The binder covers a mostly loop-built surface of a bacterial MdoG C-terminal domain-containing protein: the acidic N-terminal tail, a short methionine-bearing helix with its adjoining loop, and another loop near the C-terminus. The binder is a nanobody, numbered sequentially rather than by an antibody scheme. Every structure and binding effect here is computed, not measured.

Target: MPDQNPELGTVQATRTGIGGVVGQPRTYFSWRFAVDFSGGTLSMMDRHAGVEAVVSASRGEVELVSARPLHSINGFRAMFDLVPDDSTDPIDIRLYLRLGTQALTETWLYQYHPPAPEARPL

Starting nanobody: DVQLVESGGGSVQAGGSLRLSCAASGKSFSIYIMGWFRQAPGKEREGVAAGFAESGSTYYADSVKGRFTVSLDNAENTVYLQMNSLKPEDTALYYCAAIVRHLDSPNPNDLRFYWGQGTQVTVSS

A model of the two together, with the target as the first chain:
Amino acid sequence: MPDQNPELGTVQATRTGIGGVVGQPRTYFSWRFAVDFSGGTLSMMDRHAGVEAVVSASRGEVELVSARPLHSINGFRAMFDLVPDDSTDPIDIRLYLRLGTQALTETWLYQYHPPAPEARPL
Amino acid sequence: DVQLVESGGGSVQAGGSLRLSCAASGKSFSIYIMGWFRQAPGKEREGVAAGFAESGSTYYADSVKGRFTVSLDNAENTVYLQMNSLKPEDTALYYCAAIVRHLDSPNPNDLRFYWGQGTQVTVSS
Repeated sequence: MPDQNPELGTVQATRTGIGGVVGQPRTYFSWRFAVDFSGGTLSMMDRHAGVEAVVSASRGEVELVSARPLHSINGFRAMFDLVPDDSTDPIDIRLYLRLGTQALTETWLYQYHPPAPEARPL
Repeated sequence: DVQLVESGGGSVQAGGSLRLSCAASGKSFSIYIMGWFRQAPGKEREGVAAGFAESGSTYYADSVKGRFTVSLDNAENTVYLQMNSLKPEDTALYYCAAIVRHLDSPNPNDLRFYWGQGTQVTVSS
């Protein structure tokens, strides 16, 4: 019997750093996440397929969300910036890639511990 | 539902050629993406090549680029894989795969994924 569920891509790497737009003054703190996914049905996809990243966070705001092919791993790099609230409480983040209604990857789960507001670079 | 049926597998000497085909049949669907995966013993399944029905673009794994050619016949809901200059490393079970739109669905983004049963390709030295 044919398997109707796609083979899901998996996380290959997680990288983080300071958010913002290069060459512009920073007016608020944000933290950038880059998450690489590969495998499964992602290897059938290209830029024109309409792959999108779905991100949610328990606190703060998510911005600058993207998903782009990363040819070196035959996969995709998802990126987003997190703008934490004024709390130092942990922020739970979820991310996966989809095509239409069809999930293409496992869900990446991450707990971010923001620094105290006075310690944030701005 | 949609059913995928592969054919064209077999045994060939290194340097030889094979052509795989896979036809999709079913009710009220159109092909969105159709392509090929392969799995060698002890290895994970990997994507080989795919065709995009709407754009006409194609994808190839680096290991097969220049040797394999995928083509998609939208009118016949059939994908082909022409495999030239075959190497023993190409030995694997080759699966057809499709992402289709169901035309009777109220959701225009109702895309569903289907696998074929696989066809064996064996390349001897």

We begin with p.Asn109Val in CDR3, where asparagine makes a backbone hydrogen bond to target Thr101. Scored against the starting design, its predicted binding is worse. No reliable complex emerges; perhaps branched valine distorts the loop presenting that backbone.

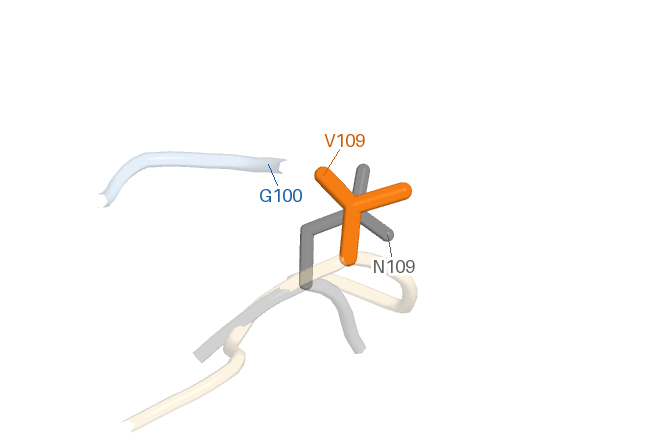
p.Asn109Val near target Gly100, with the old side chain gray, the new one orange and the target blue. Dashes in these pictures mark polar contacts in a single prediction; a bond that most other predictions lack is treated as absent in the text.

Next is p.Phe52Leu/p.Asn107Asp. CDR2's Phe52 rests on target Met45, Asp46 and Ala49, while CDR3's Asn107 grazes Thr101. The predicted effect on affinity is beneficial, making this the working design. Leucine lies against target His48 and Ala49, and aspartate still only grazes Thr101. Binder Leu111 gains a backbone hydrogen bond to target Gln102, and Tyr114 reaches Asp3. The nanobody may seat better, but neither swap can be credited alone.

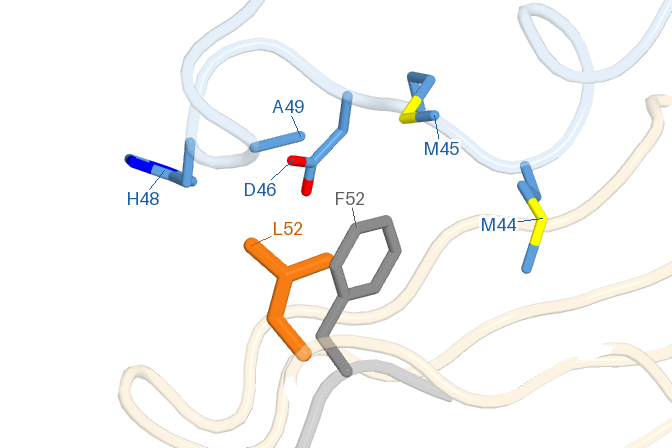
p.Phe52Leu with target Met44, Met45, Asp46, His48 and Ala49.

With p.Ser55Thr, a CDR2 serine brushing target His48 gains a methyl group. Modelled binding is essentially no different, so serine stays. Threonine finds no lasting contact, suggesting little is at stake here in this pose.

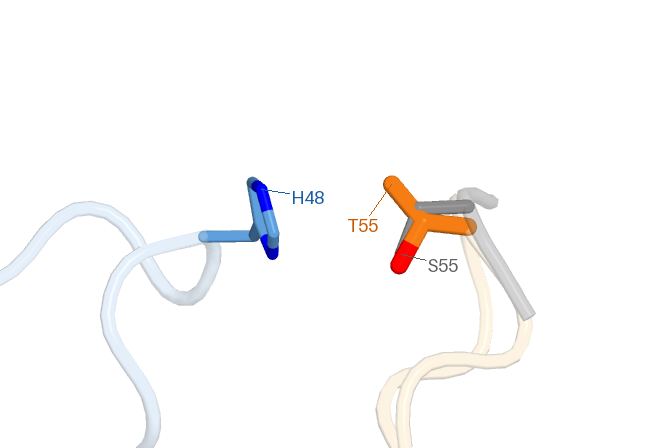
p.Ser55Thr beside target His48.

In CDR3, p.Arg112Asn replaces an arginine that leans on target Asp3 and forms a salt bridge with it. As far as binding goes, the swap is predicted to be detrimental. The pose becomes uncertain, plausibly because short, neutral asparagine cannot replace that pairing.

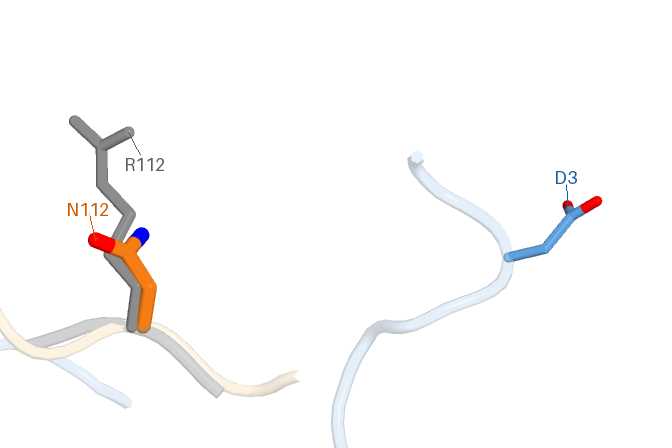
p.Arg112Asn beside target Asp3.

The p.Ile99Leu variant changes a CDR3 isoleucine nestled against target Met45 and Leu99. Compared with the working design, its computed binding is worse. There is no dependable pose to inspect, though moving the side-chain branch may spoil the fit in these surroundings.

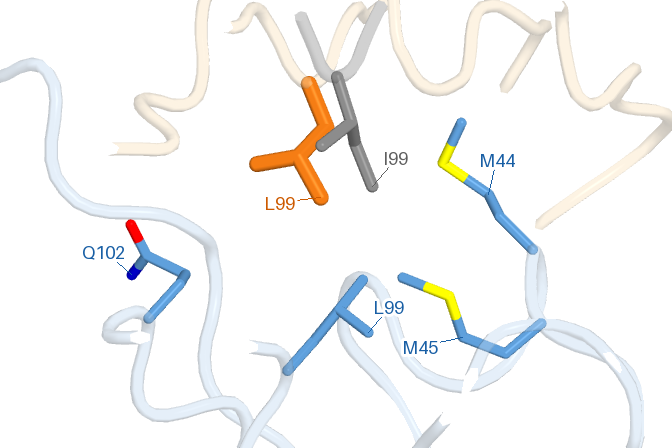
p.Ile99Leu with target Met44, Met45, Leu99 and Gln102.

Then comes p.Arg112Tyr/p.Phe113Trp. Arg112 pairs with target Asp3; Phe113 contacts Pro6, Thr41, Gln102 and Leu104 and shares a backbone hydrogen bond with Gln4. The expected effect on affinity is strongly detrimental. The model settles on no clear complex, and lost charge, added bulk or both could be responsible.

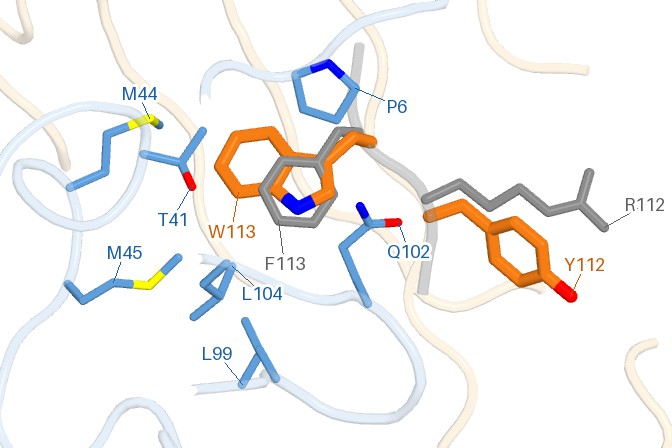
p.Arg112Tyr/p.Phe113Trp with target Pro6, Thr41, Gln102 and Leu104.

In CDR1, p.Ile33Leu alters a residue that only skims target Met44, Met45 and Ala49. It makes predicted binding stronger and joins the working design. Leucine now sits against Met45, perhaps because branching farther from the backbone suits that flexible, greasy side chain. Binder Leu52 shifts from target His48 to Met45 and Asp46, and Phe37 reaches Glu7. Binder Ala97 loses target Met44, and Leu111 loses its bond to Gln102.

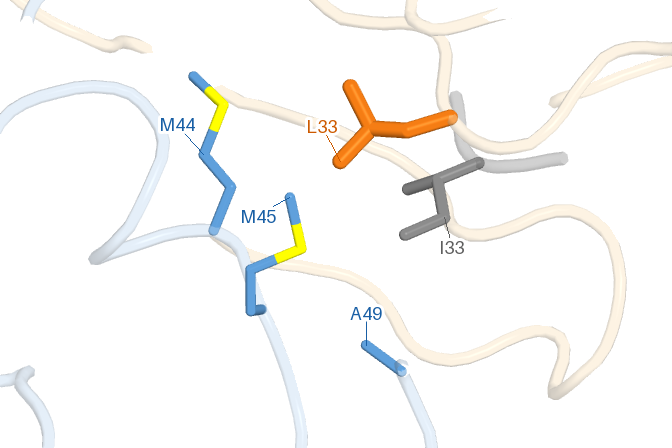
p.Ile33Leu with target Met44, Met45 and Ala49.

On this background, p.Arg112Asn is tried again, with the arginine now just grazing target Gln102. For modelled binding, it is highly detrimental. No convincing pose results. That faint contact doesn't explain the loss; arginine may support the loop or attract the acidic tail without a fixed bridge.

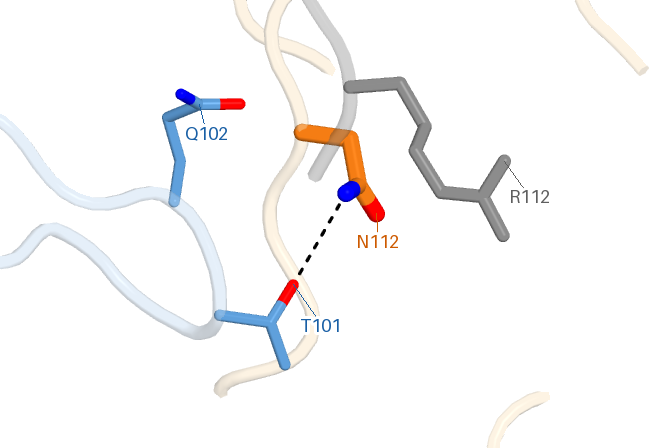
p.Arg112Asn near target Thr101 and Gln102.

The p.Ile99Leu/p.His102Pro variant changes two CDR3 residues: Ile99 touches target Leu99, while His102 has no regular partner. Its computed binding is judged better, and both swaps carry forward. The new leucine meets target Gln102, proline makes no lasting contact, and binder Asn109 loses a backbone bond to target Thr101. Since leucine alone hurt earlier, proline may shape the loop to accommodate it, although position 33 has also changed since then.

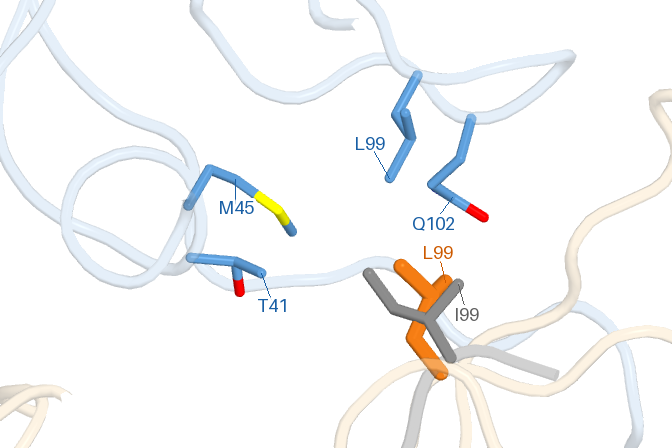
p.Ile99Leu with target Thr41, Met45, Leu99 and Gln102.

In p.Leu52His/p.Leu99Ile, the outgoing Leu52 lightly touches target Met44 and Asp46, and the binder's Leu99 lies against Gln102. The predicted effect on affinity is severely detrimental. Histidine hydrogen-bonds to the target's Met44 backbone and contacts Asp46 and Ala49; isoleucine returns to target Met45 and Leu99. Binder Tyr59 gains target Asn74, but Leu33 loses Met45, Phe37 loses Glu7, and Ser55 loses a hydrogen bond to Asp46. The new contacts apparently cost more than they return, though the blame can't be divided.

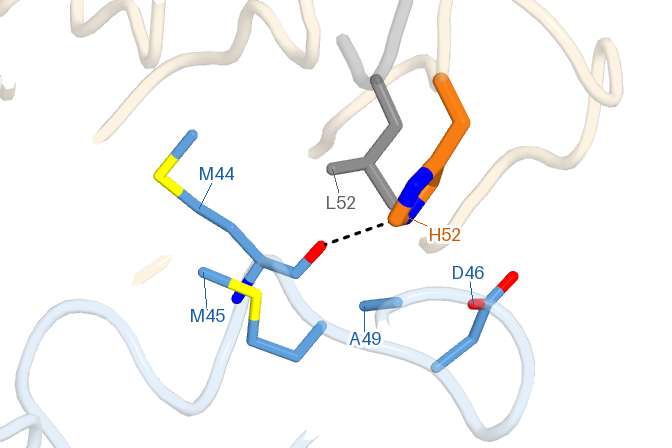
p.Leu52His with target Met44, Met45, Asp46 and Ala49.

With p.Tyr32Ile, CDR1 gives up a tyrosine that hydrogen-bonds to the target's Ala49 backbone and rests on its Leu99. Binding is predicted to be stronger, so the working design takes the swap. Isoleucine scarcely reaches target Leu99, but binder Arg45 gains a salt bridge to Glu7 and Leu111 recovers its bond to Gln102. Removing the ring may let the rest of the interface settle.

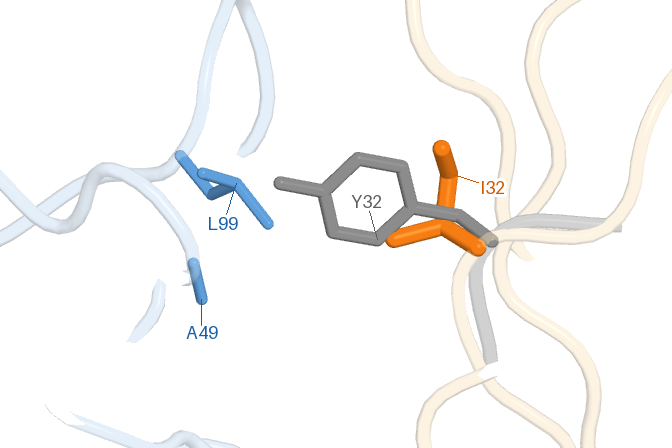
p.Tyr32Ile with target Ala49 and Leu99.

Now p.Phe113Trp appears alone, enlarging a ring that lies on target Asn5 and Pro6. As far as computed binding goes, it is about neutral, and phenylalanine stays. Tryptophan contacts target Pro6, Thr41 and Gln102, while binder Trp115 gains Gln4 and Pro6, and Leu111 gains Gly100. However, binder Phe37 loses Glu7 and Gly40, and Arg45 loses its salt bridge. The trade looks even, and hints that the arginine swap drove the earlier paired loss.

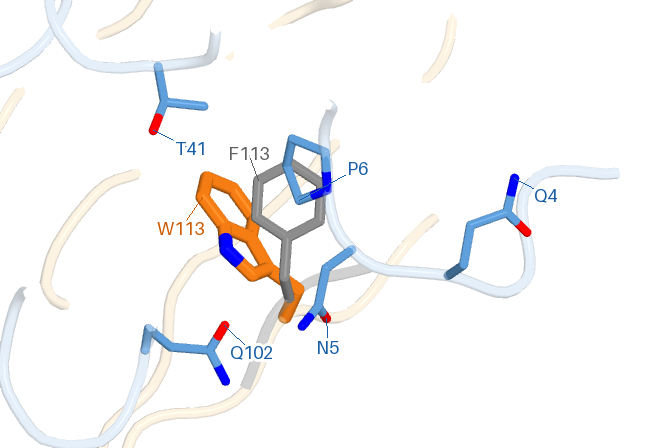
p.Phe113Trp with target Gln4, Asn5, Pro6, Thr41 and Gln102.

The p.Arg112Thr variant replaces an arginine that is again bridging to target Asp3. Its predicted binding is judged far worse. Threonine only brushes target Gln4 and Gln102, and binder Phe37, Phe113 and Trp115 lose contacts with Glu7, Asn5 and Gln4 respectively. Arginine seems to help hold the whole tail in place.

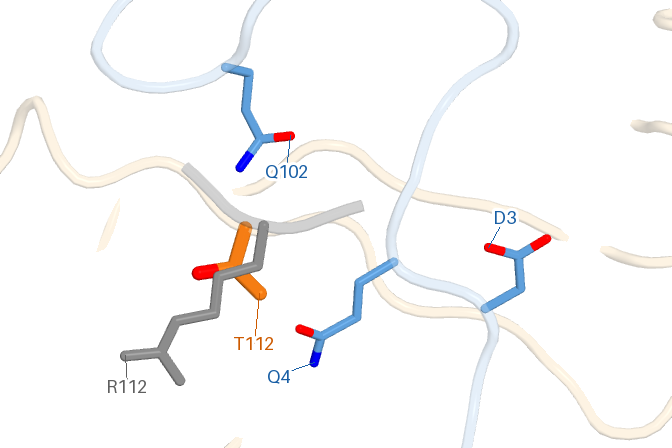
p.Arg112Thr with target Asp3, Gln4 and Gln102.

In p.Leu33Tyr/p.Arg112Lys, the original leucine covers target Met44 and Met45, and the arginine pairs with Asp3. The modelled effect on affinity is strongly detrimental. Tyrosine keeps only Met45, and lysine merely grazes Gln102. Binder Leu99 and Leu111 gain target Leu99 and Gly100, but Trp115 loses its backbone bond to Gln4. Positive charge alone may not suffice, although the bulky tyrosine could also be responsible.

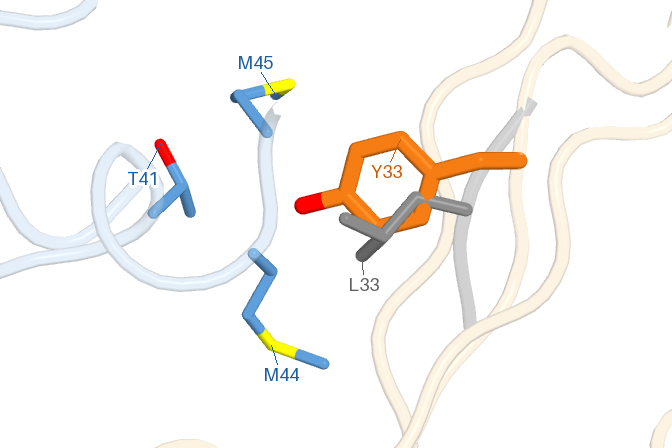
p.Leu33Tyr with target Thr41, Met44 and Met45.

Take p.Leu111Phe/p.Tyr114Asn, both in CDR3. Leu111 sits on target Leu99 and makes backbone hydrogen bonds to Thr101 and Gln102; Tyr114 skims Gln4. The pair makes expected binding much weaker. No trustworthy pose is found. A ring at 111 might crowd the target loop, or losing tyrosine might unsettle CDR3.

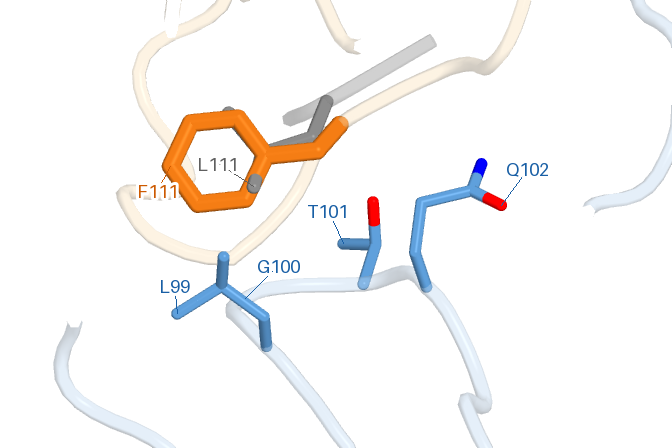
p.Leu111Phe laid onto the earlier pose, with target Leu99, Gly100, Thr101 and Gln102.

With p.Asn109His/p.Tyr114Trp, the swaps fall on Asn109, hydrogen-bonded through its backbone to target Thr101, and Tyr114, which skims Gln4. For predicted binding, the combination is very detrimental. The pose is unresolved. As with valine, replacing Asn109 may disturb the loop's shape, but tryptophan's share is unknown.

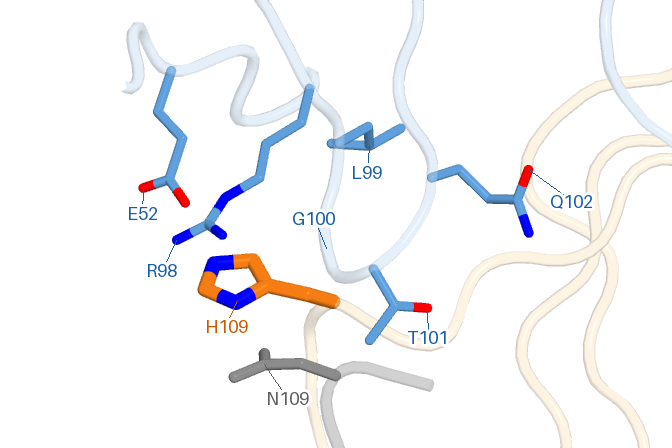
p.Asn109His laid onto the earlier pose, with target Arg98, Leu99, Thr101 and Gln102.

The best design overall is p.Tyr32Ile/p.Ile33Leu/p.Phe52Leu/p.Ile99Leu/p.His102Pro/p.Asn107Asp, with a confidently modelled interface and predicted binding far better than the start.

Final nanobody: DVQLVESGGGSVQAGGSLRLSCAASGKSFSIILMGWFRQAPGKEREGVAAGLAESGSTYYADSVKGRFTVSLDNAENTVYLQMNSLKPEDTALYYCAALVRPLDSPDPNDLRFYWGQGTQVTVSS

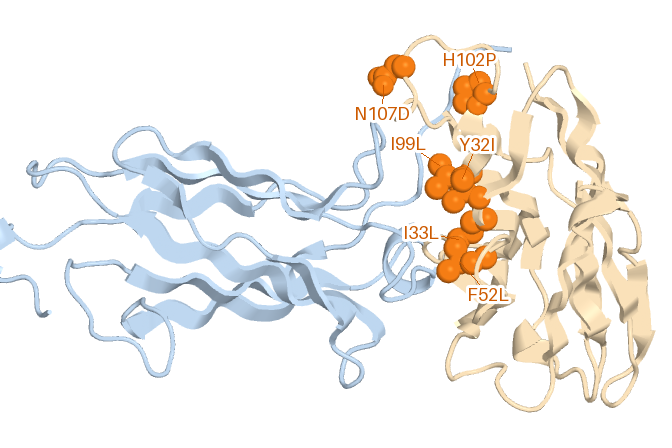
The final complex, target pale blue and binder pale orange, with changed side chains as orange spheres.

So what does this target want? Around its Met44 and Met45, the predictions favor moderate-sized nonpolar side chains, especially the binder's Leu33, supported by Leu52, Ala50 and the aromatic Phe37 and Tyr59. Binder Ser55 and Ser57 supply hydroxyls to target Asp46.

At the acidic tail, they favor arginines: binder Arg112 for Asp3 and Arg45 for Glu7, with an aromatic at 113 over Pro6 and Trp115 alongside. Against the target's Leu99 to Gln102 loop, keep binder Asn109 and Leu111, whose backbones supply hydrogen bonds. Isoleucine is preferred to tyrosine at binder position 32, and leucine at 99 is supported only alongside Pro102 and Leu33.

Above all, the predictions argue against replacing Arg112 or Asn109. Binder Tyr33, His52, Phe111 and changes at 114 also warrant caution, though they appear only in paired swaps.